# Changes to a nanobody designed against HicB

The target is the HicB protein from Chroococcales.

Target sequence: MMKYKGYEAKIEYDEEDRLFFGRVINIKDVIVFDGLSVDELEQAFHEVIDEYLSDCQTLNKTPEKPISQLSSLMSGE

Starting nanobody, numbered sequentially along the chain: QLQLVESGGGLVQAGGSMRLSCAASRNILLYSVGWHRQAPGKQRELVAKIESWATDYADSVKGRFTISRDNTKNTVYLQMNSLKVEDTAVYYCAARDRKTREDYWGQGTQVTVSS

Co-folded model of the target and the binder:
């Protein structure tokens, strides 16, 4: 499980395309990335999260927080 | 290698509507995808951009154009309503790989708006 700025991503290997595929989990927004190596995948993860946060700021959109973090806080609801 | 194929351009009267399609050979969610246009004698300009989390539009087209996608067909659409003569241009689909910054372009499709 990769982690960056409070986000987590699930990683899968795509045998057909011979690449790693990542998807951010526990949020509704769809954020995905890929890479040919672990190092490239980690860089892609960081860049897509930074781009997501930058877009949210520009568009005056509140960035989604991971559901696992929100789930912990909302357990008293 | 990402390939982009545009379709849907042509001639339309002012006030009319037209939909452009951009079919991609790979998963479009991995790319920042947009429509650009270039009118004669002018620089190519971004018209609309779609990310999996957000869309953005040039001020000149807000409220008239809508960018959307169909992930099952790996296709991005540009719905153009209330067309004006100044919308006349060659429209290009473009995609950017976020990690490599590599840009891929379609061949372009002509949109002509007659008064």
């Amino acid at each position: 499980m990769m982690k960056y700025k409070g986000y987590e991503a699930k990683i899968e290997y795509d045998e057909e395309d011979r690449l790693f595929f990542g998807r951010v989990i526990n949020i509704k927004d769809v954020i995905v990335f890929d890479g040919l190596s672990v190092d490239e995948l980690e860089q892609a993860f960081h860049e897509v999260i930074d781009e997501y946060l930058s877009d949210c700021q520009t568009l005056n959109k509140t960035p989604e927080k991971p559901i696992s973090q929100l789930s912990s806080l909302m357990s008293g609801e | 290698q990402l390939q982009l194929v545009e379709s849907g351009g042509g001639l339309v009267q002012a006030g009319g509507s037209m939909r452009l399609s951009c079919a991609a050979s790979r998963n479009i969610l991995l790319y920042s995808v947009g429509w650009h246009r270039q009118a004669p004698g002018k620089q190519r300009e971004l018209v609309a951009k779609i990310e999996s989390w957000a869309t953005d539009y040039a001020d000149s087209v807000k409220g008239r154009f809508t960018i959307s996608r169909d992930n099952t067909k790996n296709t991005v659409y540009l719905q153009m309503n209330s067309l004006k003569v100044e919308d006349t241009a060659v429209y290009y689909c473009a995609a950017r790989d976020r990690k490599t910054r590599e840009d891929y372009w379609g061949q372009g499709t002509q949109v002509t708006v007659s008064s």

All structures and shifts in binding described here are computed, not measured.

Mutant 1. Binder Leu30 changes to Arg and Lys99 to Arg. Leu30, in CDR1, lies against target Phe21, Val32, Phe33 and Asp34; Lys99, in CDR3, pairs with target Asp34 and touches Ala44. Predicted affinity rises sharply, and the mutant becomes the incumbent. Arg30 forms salt bridges with target Asp17 and Asp34 while touching Phe21. Arg99 bridges target Asp34 and Glu40 and hydrogen-bonds to the Asp34 backbone. The pose shifts, bringing binder Arg26 to target Asp14 and Glu16 and moving binder Glu51 away from like charges. Better charge matching probably explains the gain, though neither change is isolated.

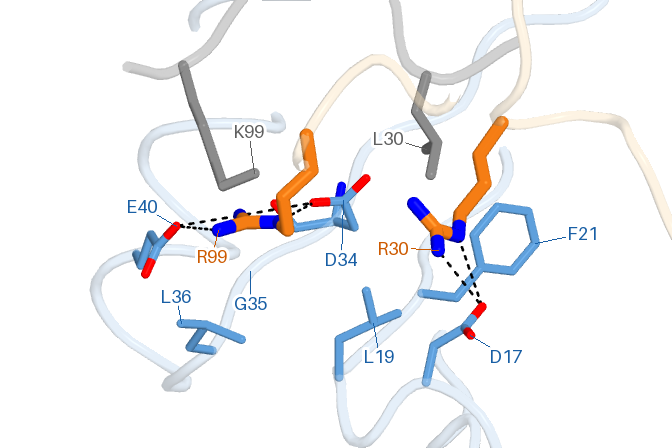
Leu30 to Arg and Lys99 to Arg, with old side chains gray, new ones orange, and target residues including Asp17, Phe21, Asp34 and Glu40 blue. In every panel, a dashed line is a polar contact in that particular model; the text follows the consensus of the predictions, so the two can differ.

Mutant 2. In CDR1, Arg26 changes to Asn and Leu29 to Val. Arg26 pairs with target Asp14, Glu16 and Asp17, and Leu29 rests on target Arg23, Val30 and Val32. The mutant ranks far lower and is set aside. No reliable complex is predicted, so lost charge pairing and reduced nonpolar contact are only possible causes.

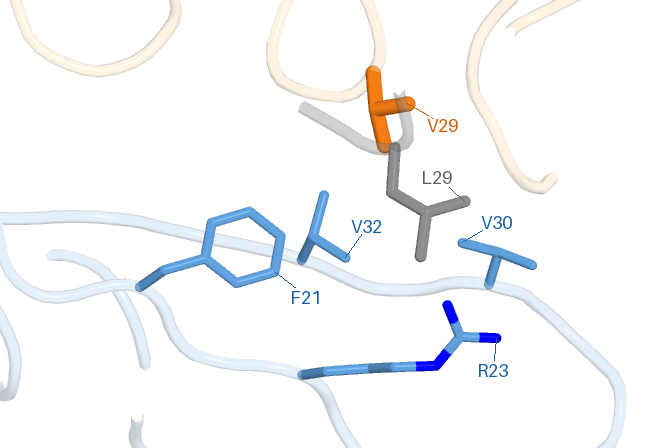
Leu29 to Val, beside target Phe21, Arg23, Val30 and Val32.

Mutant 3. Binder Arg30 changes to Lys and Ser52 to Arg. Arg30 contacts target Asp17, Asp34 and Phe21, while Ser52, in CDR2, only grazes target Val30 and Val32. The pair is computed to be favorable and is carried forward. Lys30 bridges target Asp14 and Asp17 and stays against Phe21. Arg52 reaches target Val32 and forms a salt bridge with target Glu51. That added reach plausibly helps, but the two changes cannot be credited separately.

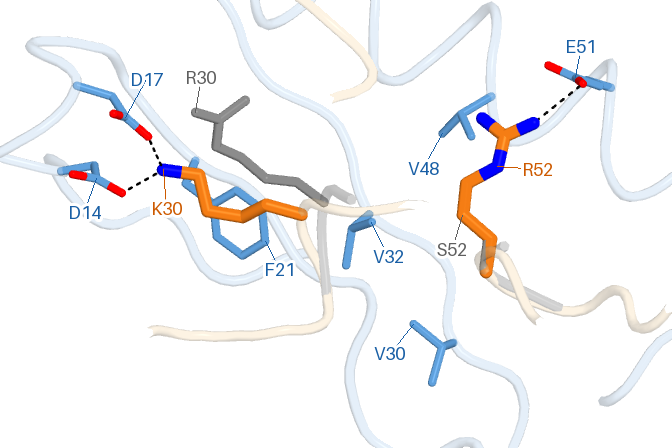
Arg30 to Lys and Ser52 to Arg, with target Asp14, Asp17, Phe21, Val32 and Glu51.

Mutant 4. In CDR2, Trp53 changes to Tyr. The tryptophan sits among target Asp29, Ile31, Val48, Glu51, Tyr52 and Asp55, with a hydrogen bond to Asp55 and a backbone-to-backbone one with Val30. Predicted affinity falls, and the incumbent stays. Tyr53 keeps both hydrogen bonds but loses contact with target Ile31, Val48 and Glu51, suggesting that a single ring covers this surface less well than the indole.

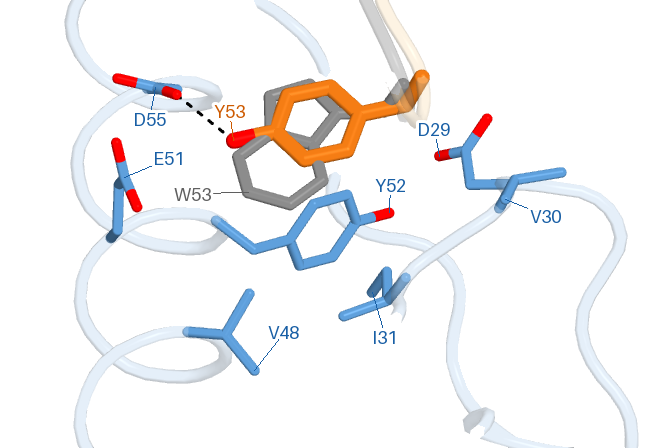
Trp53 to Tyr, among target Asp29, Ile31, Val48, Glu51, Tyr52 and Asp55.

Mutant 5. Ala54, a CDR2 residue with no consistent target contact, changes to Leu. The mutant ranks higher and replaces the incumbent. Leu54 only brushes target Asp55 and Leu59, while binder Arg52 gains a hydrogen bond to the backbone of target Val32. The leucine's own contacts explain little, so it may act by settling the loop.

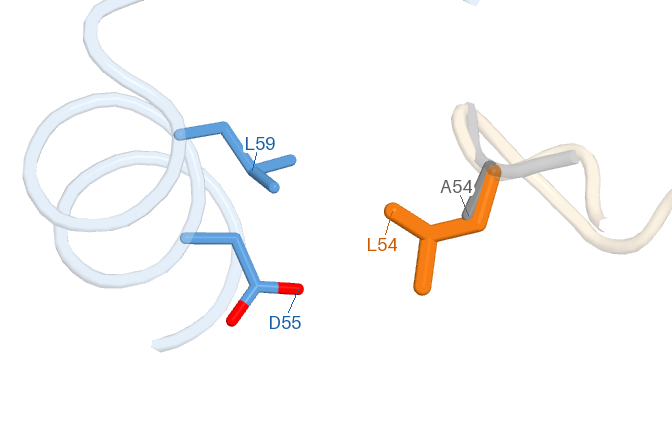
Ala54 to Leu, near target Asp55 and Leu59.

Mutant 6. Binder Arg52 changes to Ser and Arg99 to Lys. Arg52 engages target Glu51, Val48 and the Val32 backbone; Arg99 bridges target Asp34 and Glu40. Together the changes are predicted to be very harmful, and both arginines stay. Ser52 scarcely reaches the target, Lys99 pairs with target Asp34 alone, and binder Lys30 leaves target Phe21. Losing a salt bridge at each of two sites probably accounts for much of the drop.

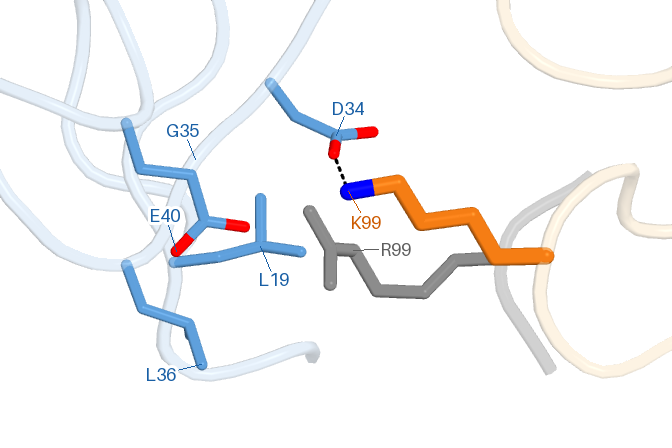
Arg99 to Lys, with target Leu19, Asp34, Leu36 and Glu40.

Mutant 7. Binder Trp53, which spans target Asp29, Ile31 and the helix from Val48 to Asp55, changes to Ile. Predicted affinity falls steeply, so the change is dropped. Ile53 touches only target Asp29 and Tyr52, and both hydrogen bonds disappear. A short, branched side chain apparently cannot replace the broad ring, even though binder Leu54 now leans on target Asp55.

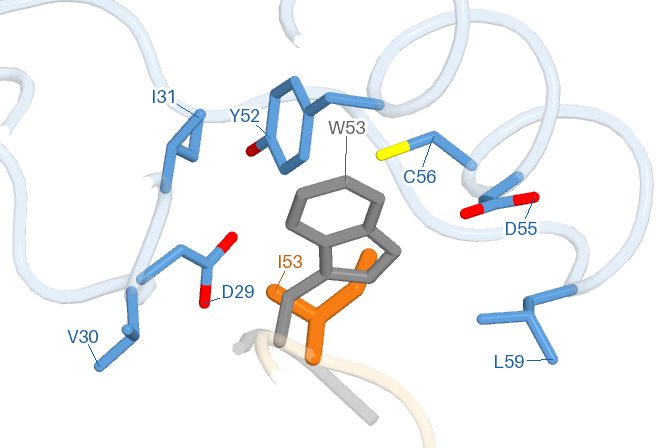
Trp53 to Ile, with target Asp29, Val30, Ile31, Tyr52 and Asp55.

Mutant 8. Binder Leu29 changes to Ile and Trp53 to Arg. Leu29 contacts target Arg23, Val30 and Val32, and Trp53 lies between target Ile31 and the helix bearing Tyr52. The combination is computed to be strongly unfavorable and is not kept. Its placement is too uncertain to assign contacts. Arginine may suit this partly nonpolar site poorly despite nearby acids, but the change at position 29 could also contribute.

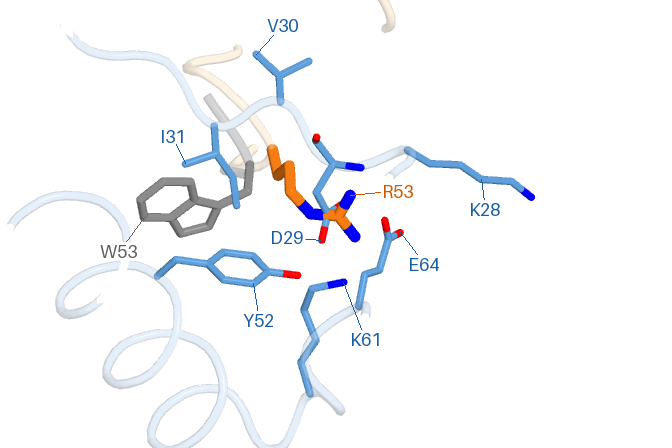
Trp53 to Arg, overlaid on the incumbent's pose, with target Asp29, Val30, Ile31 and Tyr52.

Mutant 9. In CDR3, Arg99, the partner of target Asp34 and Glu40, changes to Trp. This mutant ranks much lower, leaving the incumbent in place. Trp99 lies against target Leu19, Asp34 and Leu36 but makes no salt bridges, and binder Leu29 and Arg52 lose their contacts with target Val32. Added nonpolar surface seems a poor exchange for positive charge here.

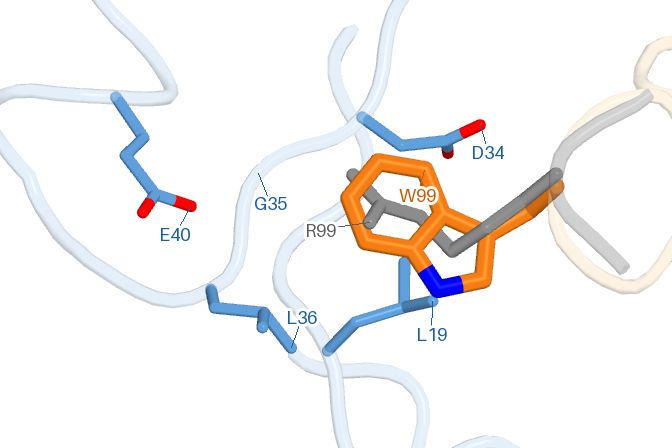
Arg99 to Trp, beside target Leu19, Asp34, Leu36 and Glu40.

Mutant 10. Binder Asn27 changes to Arg and Trp53 to Met. Asn27, in CDR1, makes glancing contact with target Phe21, whereas Trp53 covers the site around target Ile31, Tyr52 and Asp55. Predicted affinity falls heavily, and neither change is retained. Without a dependable pose, contacts offer no explanation, although removal of the indole is a likely cause given mutants 4 and 7.

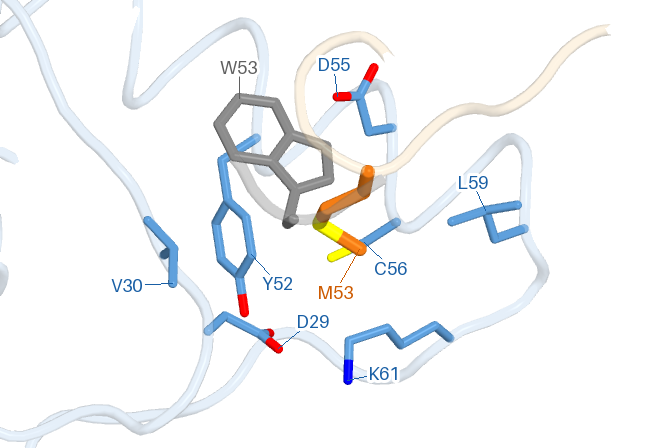
Trp53 to Met, with target Asp29, Val30, Tyr52 and Asp55.

Mutant 11. Binder Arg26, which forms salt bridges with target Asp14, Glu16 and Asp17, changes to Asn on its own. The change is predicted to be harmless but brings no clear gain, so the incumbent stays. Asn26 hydrogen-bonds to target Glu16. The lost bridges appear to be worth little, perhaps because water competes for them. This points toward Leu29 to Val as the liability in mutant 2, although that comparison uses an earlier incumbent.

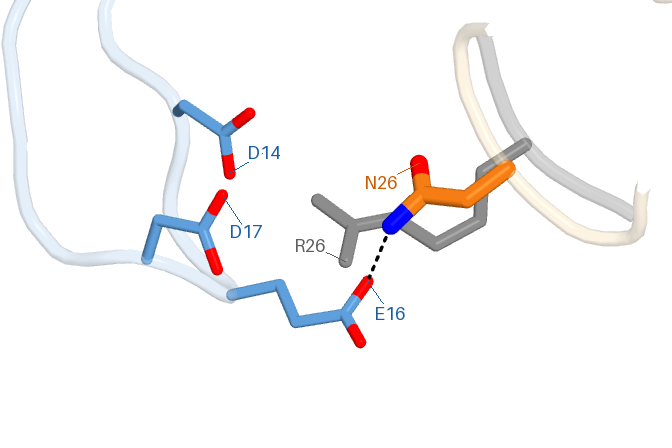
Arg26 to Asn, near target Asp14, Glu16 and Asp17.

Mutant 12. Binder Arg26 changes to Ser and Arg99 to Asn. The first arginine pairs with target Asp14, Glu16 and Asp17, the second with target Asp34 and Glu40. The mutant ranks lower and is discarded. Ser26 just reaches target Glu16, and Asn99 hydrogen-bonds to target Asp34. Since position 26 tolerates losing its charge in mutant 11, position 99 is the likelier source of the decline.

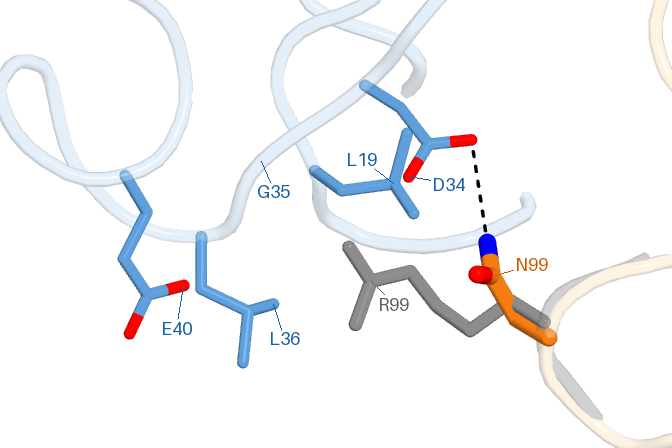
Arg99 to Asn, with target Asp34, Gly35, Leu36 and Glu40.

Mutant 13. Binder Leu29 changes to Ile and Arg52 to Asn. Leu29 rests on target Arg23, Val30 and Val32; Arg52 holds target Glu51, Val48 and the Val32 backbone. The pair is predicted to be very harmful and is not adopted. Ile29 keeps the leucine's contacts and adds target Phe21, while Asn52 makes only faint contacts. The missing salt bridge and hydrogen bond at position 52 offer the simplest explanation, though a cost from the isoleucine's branching is not excluded.

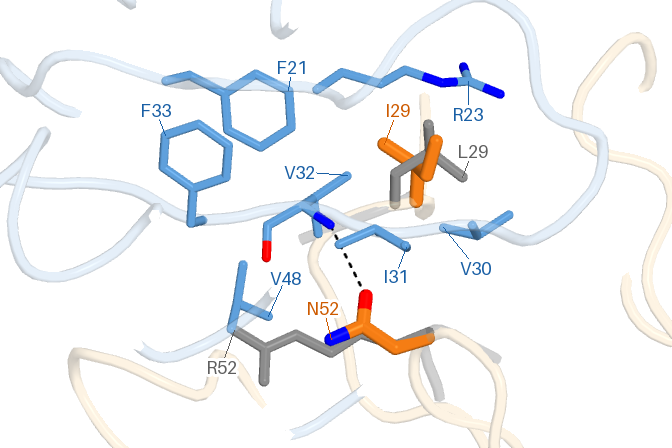
Leu29 to Ile and Arg52 to Asn, with target Phe21, Arg23, Val30, Val32 and Val48.

Mutant 14. In CDR2, Arg52 changes to Asn and Trp53 to Tyr. Both residues contact target Val48 and Glu51, and Trp53 extends to target Asp29, Ile31, Tyr52 and Asp55. Predicted affinity falls, and the incumbent remains. Asn52 again makes little contact, while Tyr53 keeps both hydrogen bonds but misses target Val48 and Glu51. A looser hold on that helix probably underlies the loss. The drop is smaller than in mutant 13, hinting that Ile29 carries a cost there or that the effects do not simply add.

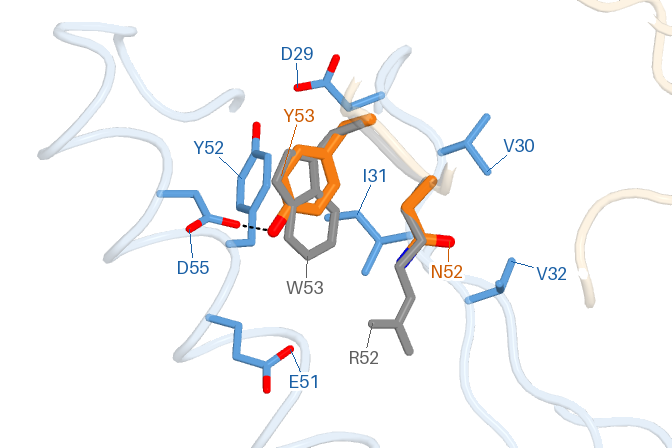
Arg52 to Asn and Trp53 to Tyr, with target Asp29, Ile31, Val32, Glu51, Tyr52 and Asp55.

Mutant 15. Binder Arg99, which bridges target Asp34 and Glu40, changes to Asp. The charge reversal is computed to be highly unfavorable, and arginine is retained. Asp99 sits close to target Asp34, and binder Arg52 loses its hydrogen bond to the target backbone. Repulsion in place of two salt bridges is the probable cause.

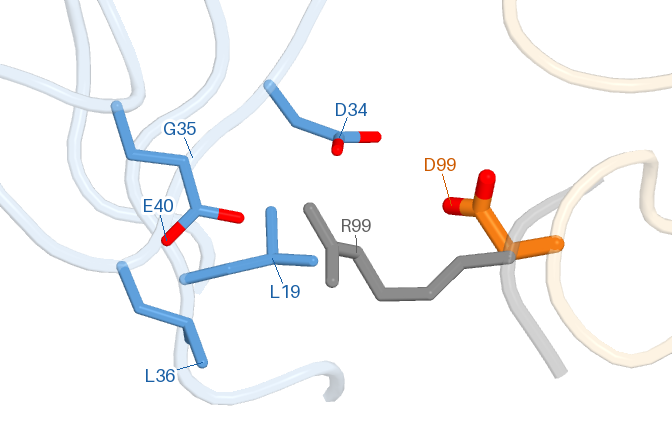
Arg99 to Asp, near target Leu19, Asp34 and Glu40.

Mutant 16. In CDR1, Lys30 changes to Gln. In the incumbent, this lysine pairs with target Asp17 and lies against Phe21. The mutant ranks lower and is not carried forward. Gln30 touches target Phe21 and Val32 and hydrogen-bonds to Asp34. Binder Arg99 trades target Glu40 for Asp17, and binder Arg52 loses its bond to the target backbone. A positive charge at position 30 may therefore both satisfy target Asp17 and leave the CDR3 arginine free to reach target Glu40.

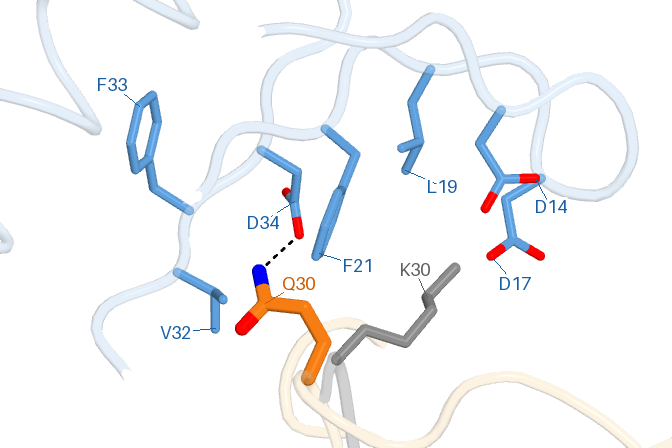
Lys30 to Gln, with target Asp17, Phe21, Val32 and Asp34.

Mutant 17. Binder Lys30 changes to Met and Trp53 to Leu. Lys30 contacts target Asp17 and Phe21, and Trp53 occupies the site lined by target Ile31, Val48, Tyr52 and Asp55. Predicted affinity falls far below that of the incumbent, which stays. No trustworthy pose emerges to show why, but removing both the charge and the indole plausibly combines two losses seen separately.

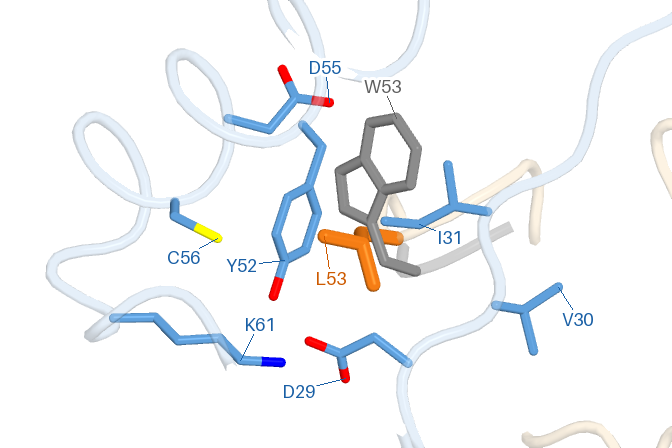
Trp53 to Leu, with target Asp29, Ile31, Tyr52 and Asp55.

The best design overall is mutant 5, which ranks far higher than the start. It carries Leu30 to Lys, Ser52 to Arg, Ala54 to Leu and Lys99 to Arg, and its interface is predicted with confidence.

Final sequence: QLQLVESGGGLVQAGGSMRLSCAASRNILKYSVGWHRQAPGKQRELVAKIERWLTDYADSVKGRFTISRDNTKNTVYLQMNSLKVEDTAVYYCAARDRRTREDYWGQGTQVTVSS

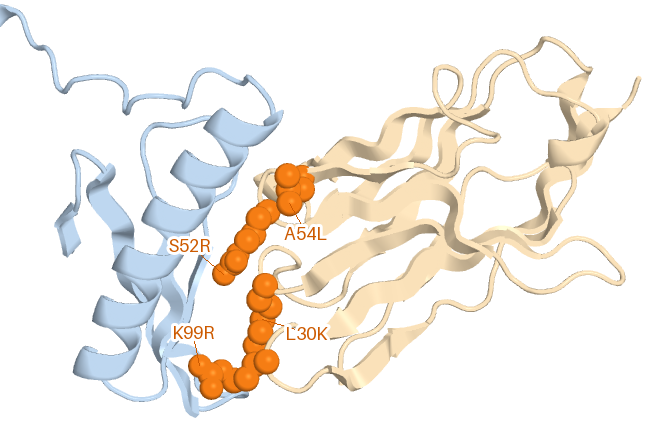
The whole final complex, with the target pale blue, the binder pale orange, and side chains that differ from the start as orange spheres.

The predictions favor a binder that combines a large aromatic anchor with positive charges placed against the target's acids. The anchor is Trp53, which spans target Ile31 and the neighboring helix and hydrogen-bonds to target Asp55. The favored charges are Arg52 at target Glu51, Arg99 between target Asp34 and Glu40, and Lys30 at target Asp17. Leucine is preferred to alanine at binder position 54 despite its slight contact. Leucine is also the safest choice at 29, although alternatives appear only alongside other changes. Binder Arg26, for all its salt bridges, can give way to Asn at little predicted cost. The predictions argue against shrinking the anchor, putting short neutral residues at 52, removing the charge at 30, and placing a neutral or acidic side chain at 99, especially Trp or Asp.